Target, a bacterial TerB family tellurite resistance protein (possibly one domain of it): MIKRDELTKIYNLLKSTSDGNIRELELTHLITMSKNLISPYIFQTKKDFLFFASKIGFTVEDVCYDVLSKVFRKDNFGNFPTLISLFENLNKDSKNDEELNVFLAYQSLLRKITDITINELYA

Starting design, an 87-residue minibinder: SEYAELLEEVKKLKRAARRKGISFTSTFRAIRRELKRLLRDDGLGGIDPFDVDFDDEDNPEVRRFLDQLAKAIARVAKRFGLEDFAQ

Here is the predicted structure of the unmutated complex.
Amino acid sequence: MIKRDELTKIYNLLKSTSDGNIRELELTHLITMSKNLISPYIFQTKKDFLFFASKIGFTVEDVCYDVLSKVFRKDNFGNFPTLISLFENLNKDSKNDEELNVFLAYQSLLRKITDITINELYA
Amino acid sequence: SEYAELLEEVKKLKRAARRKGISFTSTFRAIRRELKRLLRDDGLGGIDPFDVDFDDEDNPEVRRFLDQLAKAIARVAKRFGLEDFAQ
């Protein structure tokens, strides 16, 4: 279960990152918080695959590292294109309900993480 | 044991991959792809890696599987530059 307080903190850091207003220490914190949120999700989603991977020394942490590296990838201009796209799509669907937007941003992040995980593990 | 040695080689490979900016999942996929090829060429293409008891090294089929896994790891390690001696 994700605490609402933690979800709101992640949303605000994601938005600051997308707007180009995040400091390095805050970015490190966001990545750590994101890892803690998605590790159980990745394990639950890909349990059978991760069982074989763990037998030869690859862990859920390795998957988290790779996935989050793509989510927080910088382009040549220093922008975070995955996050910019996430918030552009969210703004199209917004009904000015901040609690809904916090939840939708989290679901969009999880969906992106799932898609990246599938592409990395099964492609 | 052979299994313990394989795990040490994977640790070295992961360190090399990290230094070169190669993803861990790409490294694992490369090993999995190479292992499938080697097992097929050795007549072991019917083995399900999820069902192998890696500790049962008295079993000749397990020993053959571990040998092919070791080859796969070594080939991927060569591609990722285990010649880097910062390990």

The site was largely helical. On the target, Phe49, Phe52, Ile56 and the loop residue Phe58 formed a hydrophobic patch, bordered by acidic Asp48, Asp62, Asp66 and Glu120 and by several lysines. The binder's second helix laid Phe24 and Phe28 on this surface and made polar contacts through Thr25 and Arg29, while its first helix and a loop flanked the patch. Every structure and binding effect described here was predicted by computation, and none was measured.

Round 1 changed Leu7 to Trp and Val10 to Ile in the first helix, and computed binding went down sharply. Leu7 had touched only target Ile56, whereas Trp also reached Lys55 and Gly57; Ile10 added Ile56 to its contacts. The extra bulk may have crowded the helix against the target. The starting design remained the current lead.

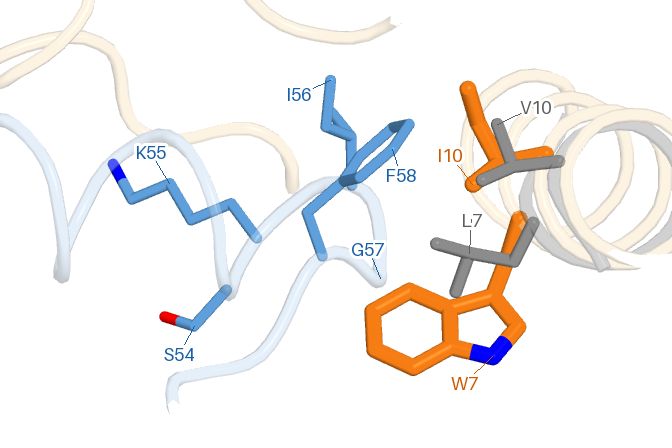
Leu7 to Trp and Val10 to Ile near target Lys55, Ile56, Gly57 and Phe58, with old side chains gray, new ones orange and target residues blue. Only one of the repeated predictions is pictured each time, with dashes for its possible hydrogen bonds; a bond that most other predictions lack is treated as absent in the text.

In round 2, Leu7 to Met and Phe50 to Leu left computed binding about level, and neither was kept. Met preserved the contact with target Ile56. In the loop, Leu50 stayed on target Phe52 and exchanged Asp48 for Phe51, suggesting that this position did not need a ring.

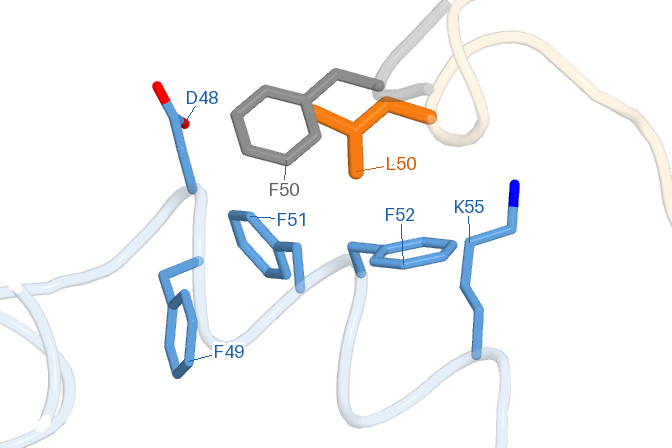
Phe50 to Leu beside target Asp48, Phe51 and Phe52.

Round 3 paired Phe24 to Leu with Leu69 to Asn. Computed binding fell steeply, and no reliable pose emerged. Phe24 had rested against target Phe58, Asp62, Tyr65 and Asp66. Leu69, in the third helix, had only grazed target Ile56, but a polar Asn there could have disturbed the binder's own core. The pair was discarded.

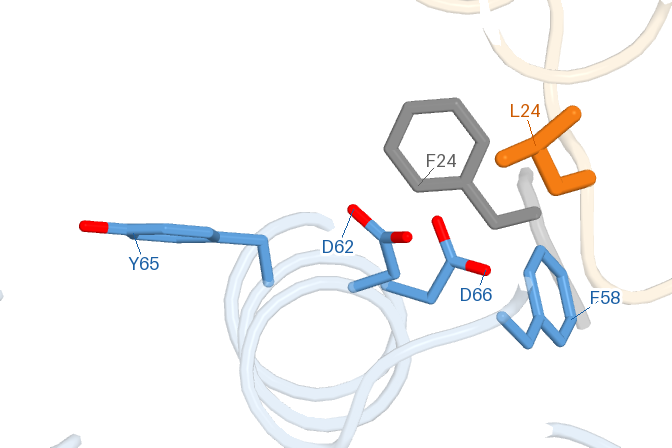
Phe24 to Leu with target Phe58, Asp62, Tyr65 and Asp66.

With Phe28 to Trp and Arg32 to Tyr in round 4, computed binding went up, making this the current lead. Trp28 held on to target Phe49, Ala53 and Phe58, gave up Phe52 and Ile56, reached Val63, and hydrogen-bonded to Asp48. Tyr32 lost the arginine's hydrogen bond to the target Leu121 backbone but covered Phe52. Placing a second ring on the aromatic patch plausibly helped, though the two replacements could not be separated.

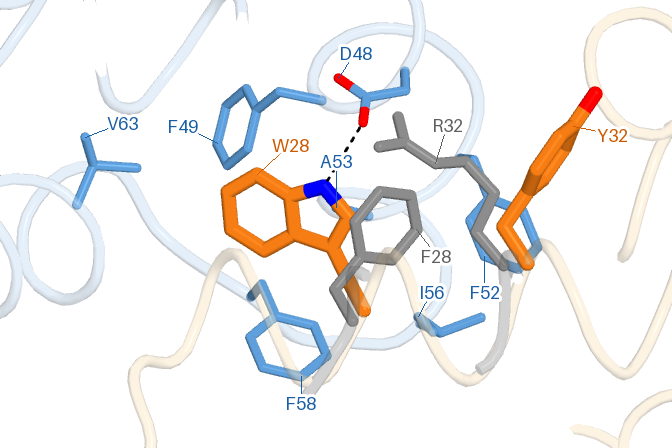
Phe28 to Trp and Arg32 to Tyr among target Asp48, Phe49, Phe52 and Phe58.

Round 5 introduced Lys14 to Gln and Arg18 to Met, and computed binding went far down. Lys14 had formed a salt bridge with target Asp62, touched Phe58 and bonded to the Gly57 backbone; Gln made only a hydrogen bond to Asp62. Met18 stayed on target Tyr65, but the pose shifted. Removing both first-helix positive charges beside an acidic surface may have been costly, and the current lead stood.

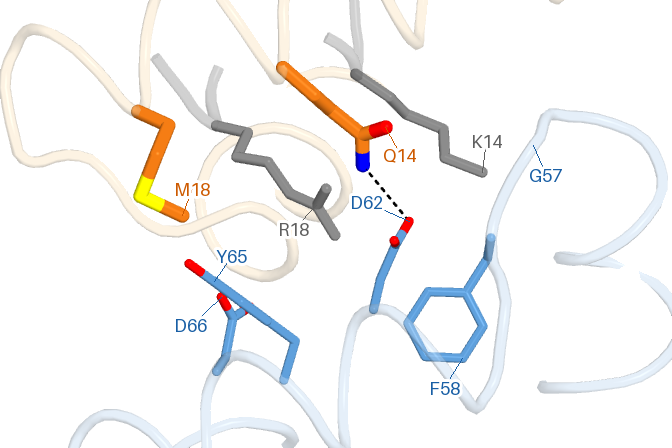
Lys14 to Gln and Arg18 to Met facing target Phe58, Asp62 and Tyr65.

A large drop in computed binding followed Ser23 to Lys and Arg29 to Asp in round 6. Lys23, just before the second helix, left target Asp66 and paired with Glu120, but approached the like-charged Lys70. Asp29 forfeited a salt bridge to target Asp48 and hydrogen bonds to the Glu120 and Leu121 backbone, which a short acid was probably ill suited to make. Both were rejected.

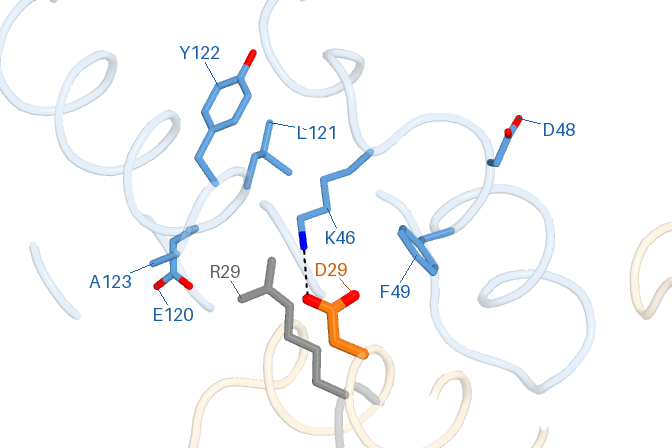
Arg29 to Asp near target Asp48, Phe49, Glu120 and Leu121.

Round 7 combined Tyr3 to Thr, Phe24 to Leu, Phe50 to Trp and Phe54 to Leu. Computed binding went down, so none was retained. Thr3 lost touch with target Lys55, Leu24 no longer covered Phe58 or Tyr65, and Leu54 only brushed Lys55 and Ile56. Trp50 kept target Phe51 and gained Asp48 and a backbone bond to Lys55, apparently too little to offset thinner packing elsewhere.

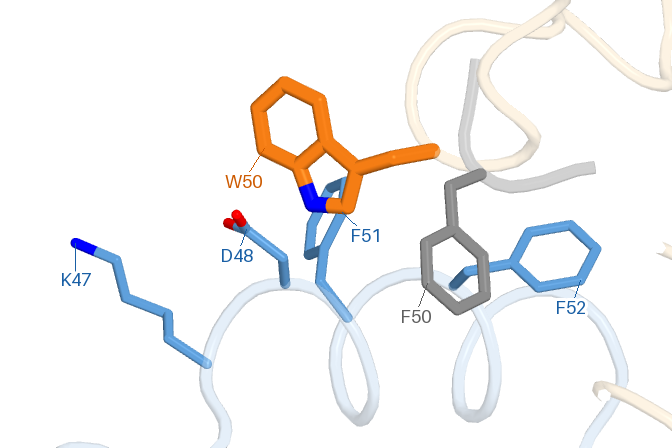
Phe50 to Trp alongside target Lys47, Asp48, Phe51 and Phe52.

In round 8, Phe24 to Val, Trp28 to Phe, Phe50 to Ala and Phe54 to Leu made little difference to computed binding, and the current lead was unchanged. Val24 retained target Phe58 and the backbone bond to Asp66, while Phe28 lost the bond to Asp48 but regained Ile56. Ala50 and Leu54 made sparser loop packing. New contacts from binder Arg18 to target Asp62 and from binder Ser23 to target Asp66 may have compensated for the smaller side chains.

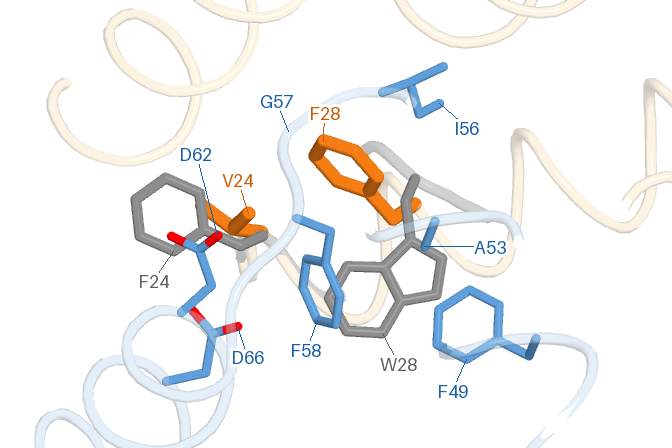
Trp28 to Phe and Phe24 to Val against target Phe49, Ile56, Phe58, Asp62 and Asp66.

Round 9 tested Lys14 to Arg with Phe24 to His; computed binding dropped heavily, leaving no dependable pose. Both original residues had contacted target Phe58 and Asp62. Arg preserved the charge, whereas His put a polar ring where a hydrophobic one had been, making it the likelier but unproven cause. Neither was kept.

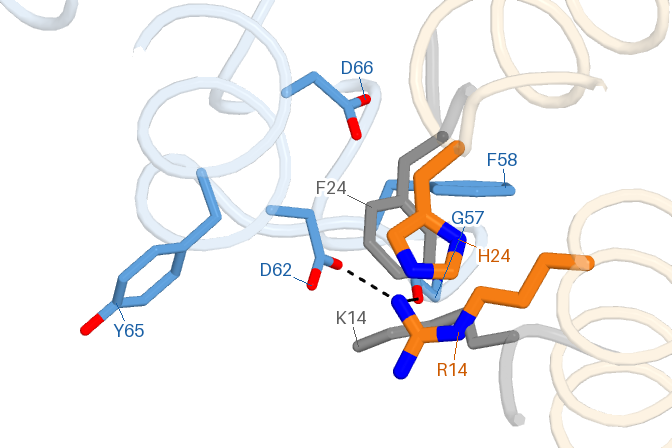
Phe24 to His and Lys14 to Arg near target Phe58, Asp62, Tyr65 and Asp66.

Computed binding rose in round 10 with Lys14 to Leu, Phe24 to Val, Ser26 to Arg and Trp28 to Phe, and this variant became the current lead. The pose shifted. Leu14 gave up the salt bridge to target Asp62 and merely skimmed Ile56. Val24 kept target Phe58, Asp62 and the Asp66 backbone bond, and Phe28 settled among Phe49, Phe52, Ala53, Ile56 and Phe58. Where Ser26 had made no lasting contact, Arg formed a salt bridge with target Glu120, despite nearby Lys70. Since Val24 and Phe28 had also appeared in the neutral round 8, this bridge was an attractive explanation, although it was not isolated.

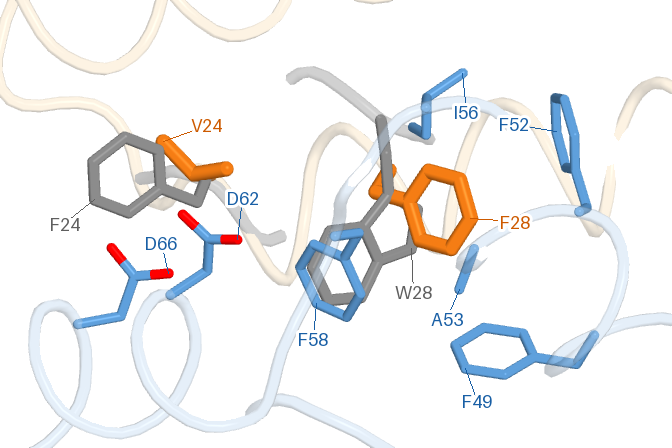
Trp28 to Phe and Phe24 to Val with target Phe49, Phe52, Ile56, Phe58 and Asp66.

Round 11 made the replacements Arg19 to Ala, Phe28 to Ala, Arg33 to Ser and Pro49 to Leu. Computed binding held roughly steady, and they were not adopted. Position 19 lay off the interface, Ser33 lost a hydrogen bond to the target Tyr122 backbone, and Leu49 added target Asp48 to its Phe51 contact. Ala28 retained only target Phe58 from the whole patch. The contacts did not explain why so much lost packing cost so little.

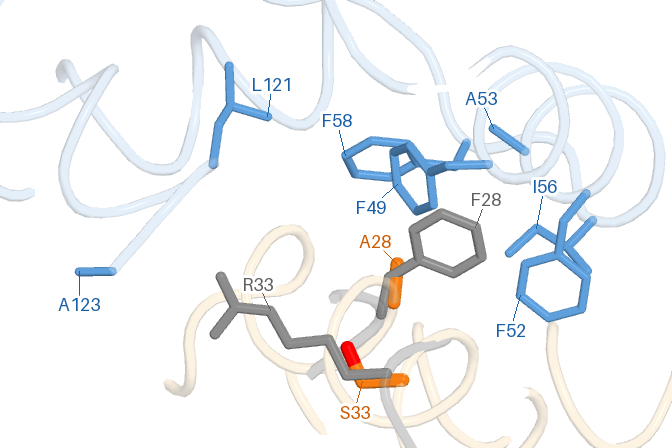
Phe28 to Ala and Arg33 to Ser near target Phe49, Phe52, Phe58 and Leu121.

After Lys11 to Ser, Leu14 to Phe, Arg18 to Glu and Lys36 to Arg in round 12, computed binding was much lower. Ser11 lost target Ile56, Phe14 scarcely reached it, and Arg36 preserved a salt bridge to target Asp48. Glu18 abandoned target Asp62 and Tyr65 and set a negative charge near Asp66. That reversal was the most plausible liability, consistent with round 5, and the set was dropped.

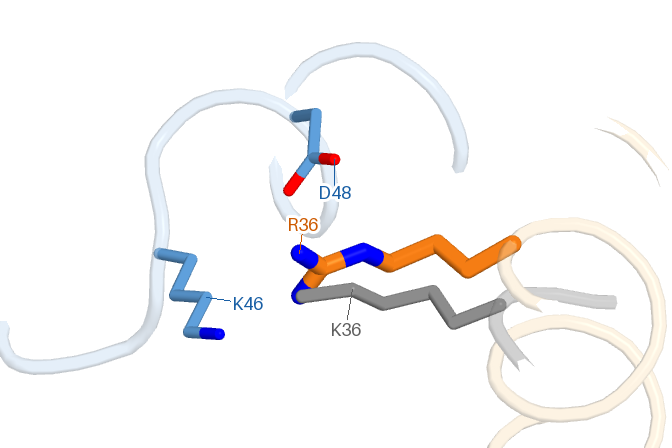
Lys36 to Arg beside target Lys46 and Asp48.

Round 13 changed Arg26 to Lys and Tyr32 to Arg. Computed binding went down severely, and the complex could not be placed with confidence. Tyr32 had hydrogen-bonded to target Asp48 while covering Phe49 and Phe52, a dual role that Arg probably could not fill. Lys might also have been a poorer partner for target Glu120. The current lead was retained.

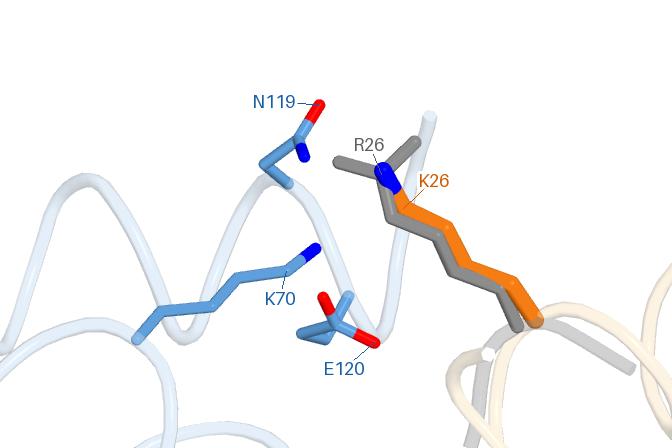
Arg26 to Lys near target Lys70, Asn119 and Glu120.

In round 14, Tyr3 to Glu, Ser23 to Lys, Phe28 to Tyr and Phe50 to Glu brought a steep decline in computed binding, with no trustworthy pose, and were rejected. Tyr3 and Phe50 had lain near target Phe51, and Ser23 had hydrogen-bonded to target Asp66 and Glu120. Lys23 may have disrupted those bonds, or the Tyr28 hydroxyl may have been buried without a partner.

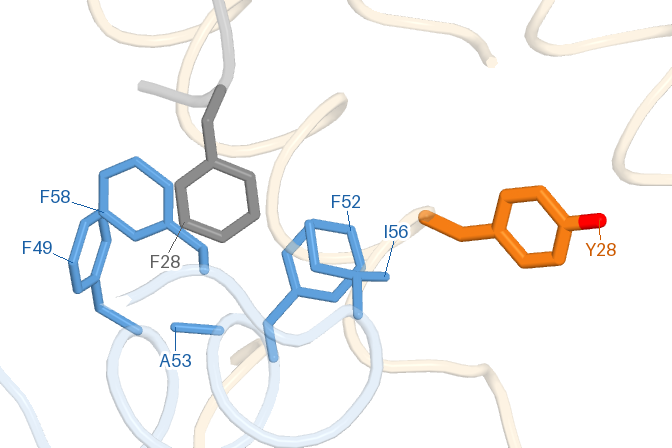
Phe28 to Tyr, laid onto the earlier design's pose, among target Phe49, Phe52, Ala53, Ile56 and Phe58.

Arg33 to Tyr and Phe50 to Ser, in round 15, left computed binding essentially unchanged and were not carried forward. Tyr33 lost the bond to the target Tyr122 backbone, and Ser50 kept target Phe51 but not Lys47. Both original side chains again appeared dispensable.

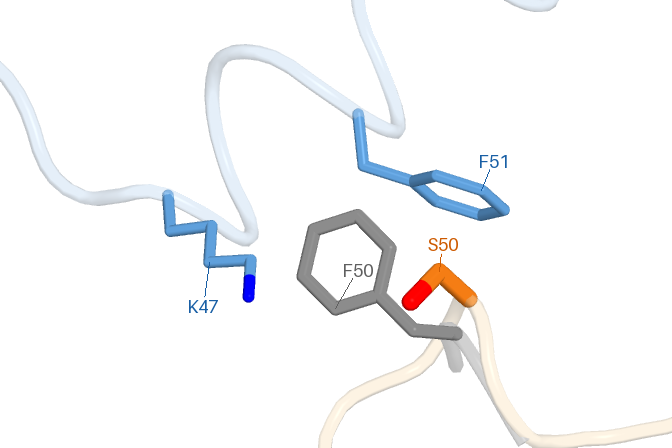
Phe50 to Ser next to target Lys47 and Phe51.

Round 16 combined Lys11 to Arg, Val24 to Leu, Arg26 to Lys and Phe85 to Leu, and computed binding fell a long way. Arg11 left target Ile56, Leu24 lost Asp62, and Lys26 lay against Asn119 and Glu120 without a salt bridge. Position 85 stayed clear of the target. The result suggested that charge alone was insufficient at position 26, though Leu24 had also accompanied earlier declines. None was kept.

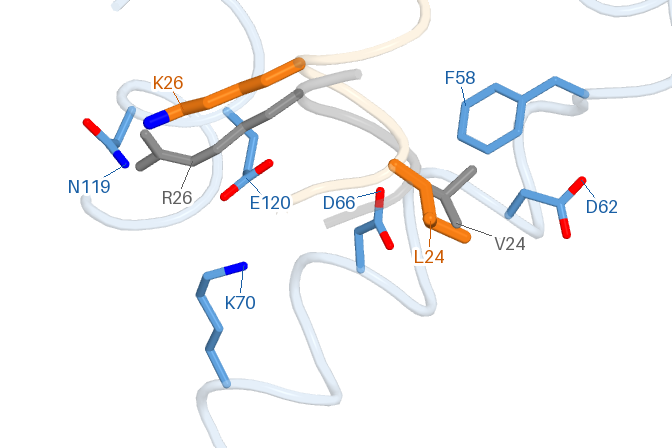
Arg26 to Lys and Val24 to Leu with target Phe58, Asp62, Asp66 and Glu120.

In round 17, the loop replacements Phe50 to Asp and Asp58 to Ser sent computed binding up, giving a new current lead. Asp50 kept target Phe51 and lost Lys47, and position 58 made no steady contact before or after. Elsewhere, binder Leu39 reached target Phe51, and binder Arg40 took over from Lys36 in pairing with target Asp48. The benefit may therefore have come indirectly, through rearranged loops.

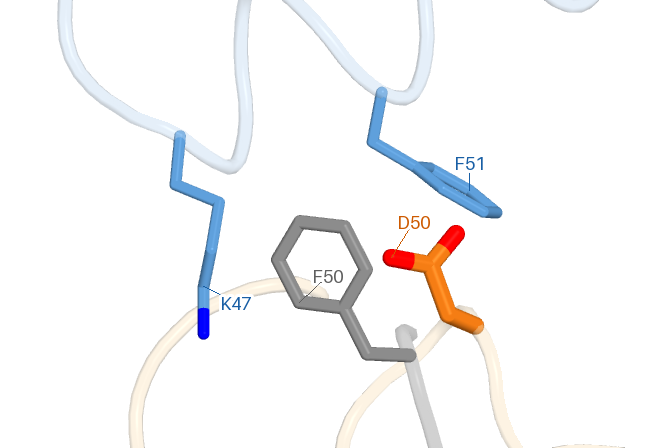
Phe50 to Asp beside target Lys47 and Phe51.

Round 18 introduced Ser23 to Thr, Ile31 to Leu, Leu39 to Glu and Arg40 to Lys. Computed binding went down substantially, and the set was discarded. Thr23 maintained the hydrogen bond to target Glu120, but Leu31 lost Phe52. Glu39 traded packing on target Phe51 for likely repulsion from Asp48, and Lys40 made no salt bridge there. Binder Arg18 also lost its bridges to target Asp62 and Asp66, so the damage was probably distributed.

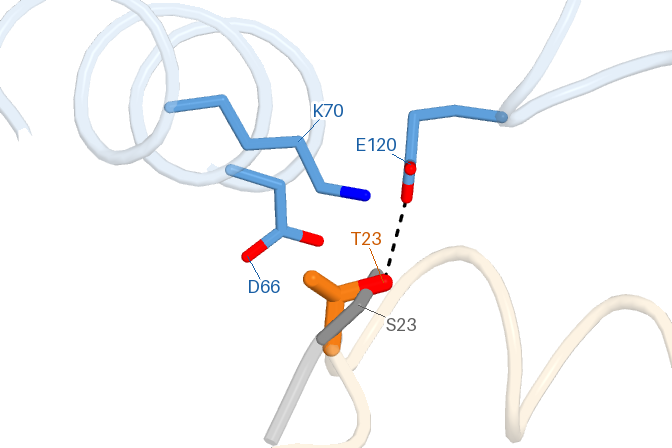
Ser23 to Thr near target Asp66, Lys70 and Glu120.

With Arg26 to Leu and Arg29 to Gln in round 19, computed binding dropped sharply, and neither was retained. Leu26 hardly reached target Glu120 and could not form the salt bridge. Gln29 exchanged hydrogen bonds to the target Asn119 and Glu120 backbone for one to Leu121, and touched Phe49. Losing two positive charges beside this acidic region was the likely cost.

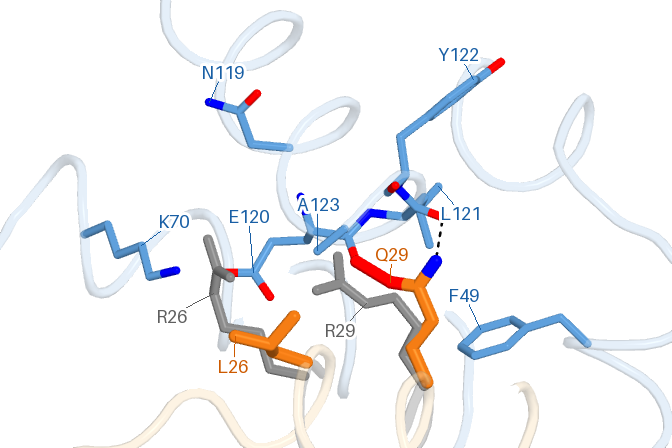
Arg29 to Gln and Arg26 to Leu near target Phe49, Asn119, Glu120 and Leu121.

The best design was that of round 17, with computed binding far above the start and a confidently predicted interface. It differed from the start by Lys14 to Leu, Phe24 to Val, Ser26 to Arg, Arg32 to Tyr, Phe50 to Asp and Asp58 to Ser.

Final design: SEYAELLEEVKKLLRAARRKGISVTRTFRAIYRELKRLLRDDGLGGIDPDDVDFDDESNPEVRRFLDQLAKAIARVAKRFGLEDFAQ

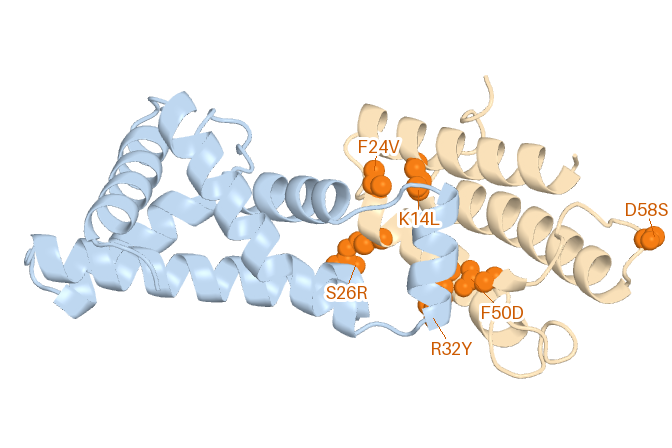
The whole final complex, with the target pale blue, the binder pale orange and side chains that differ from the start as orange spheres.

The predictions favored a second helix that covered the target's hydrophobic patch while engaging its acidic border. Binder Val24 suited target Phe58, with binder Thr25 and the adjacent backbone bonding to target Asp66. Binder Tyr32 offered a ring for the patch and a hydroxyl for target Asp48. Phe28 filled the patch's center, although Trp and even Ala were accommodated in some combinations, and Ile31 and Leu39 extended the hydrophobic cover to target Phe52 and Phe51. Arginines were favored around the edge: binder position 18 facing target Asp62 and Asp66, positions 26 and 29 facing Glu120 and its neighboring backbone, and position 40 facing Asp48. Positions 33 and 50 were permissive.

The predictions disfavored designs with acids at binder positions 18, 29 or 39, Lys at 23 or 26, Leu or His at 24, Tyr at 28, or added bulk at 7 and 10. Because every round combined replacements, these preferences remained inferences about individual residues.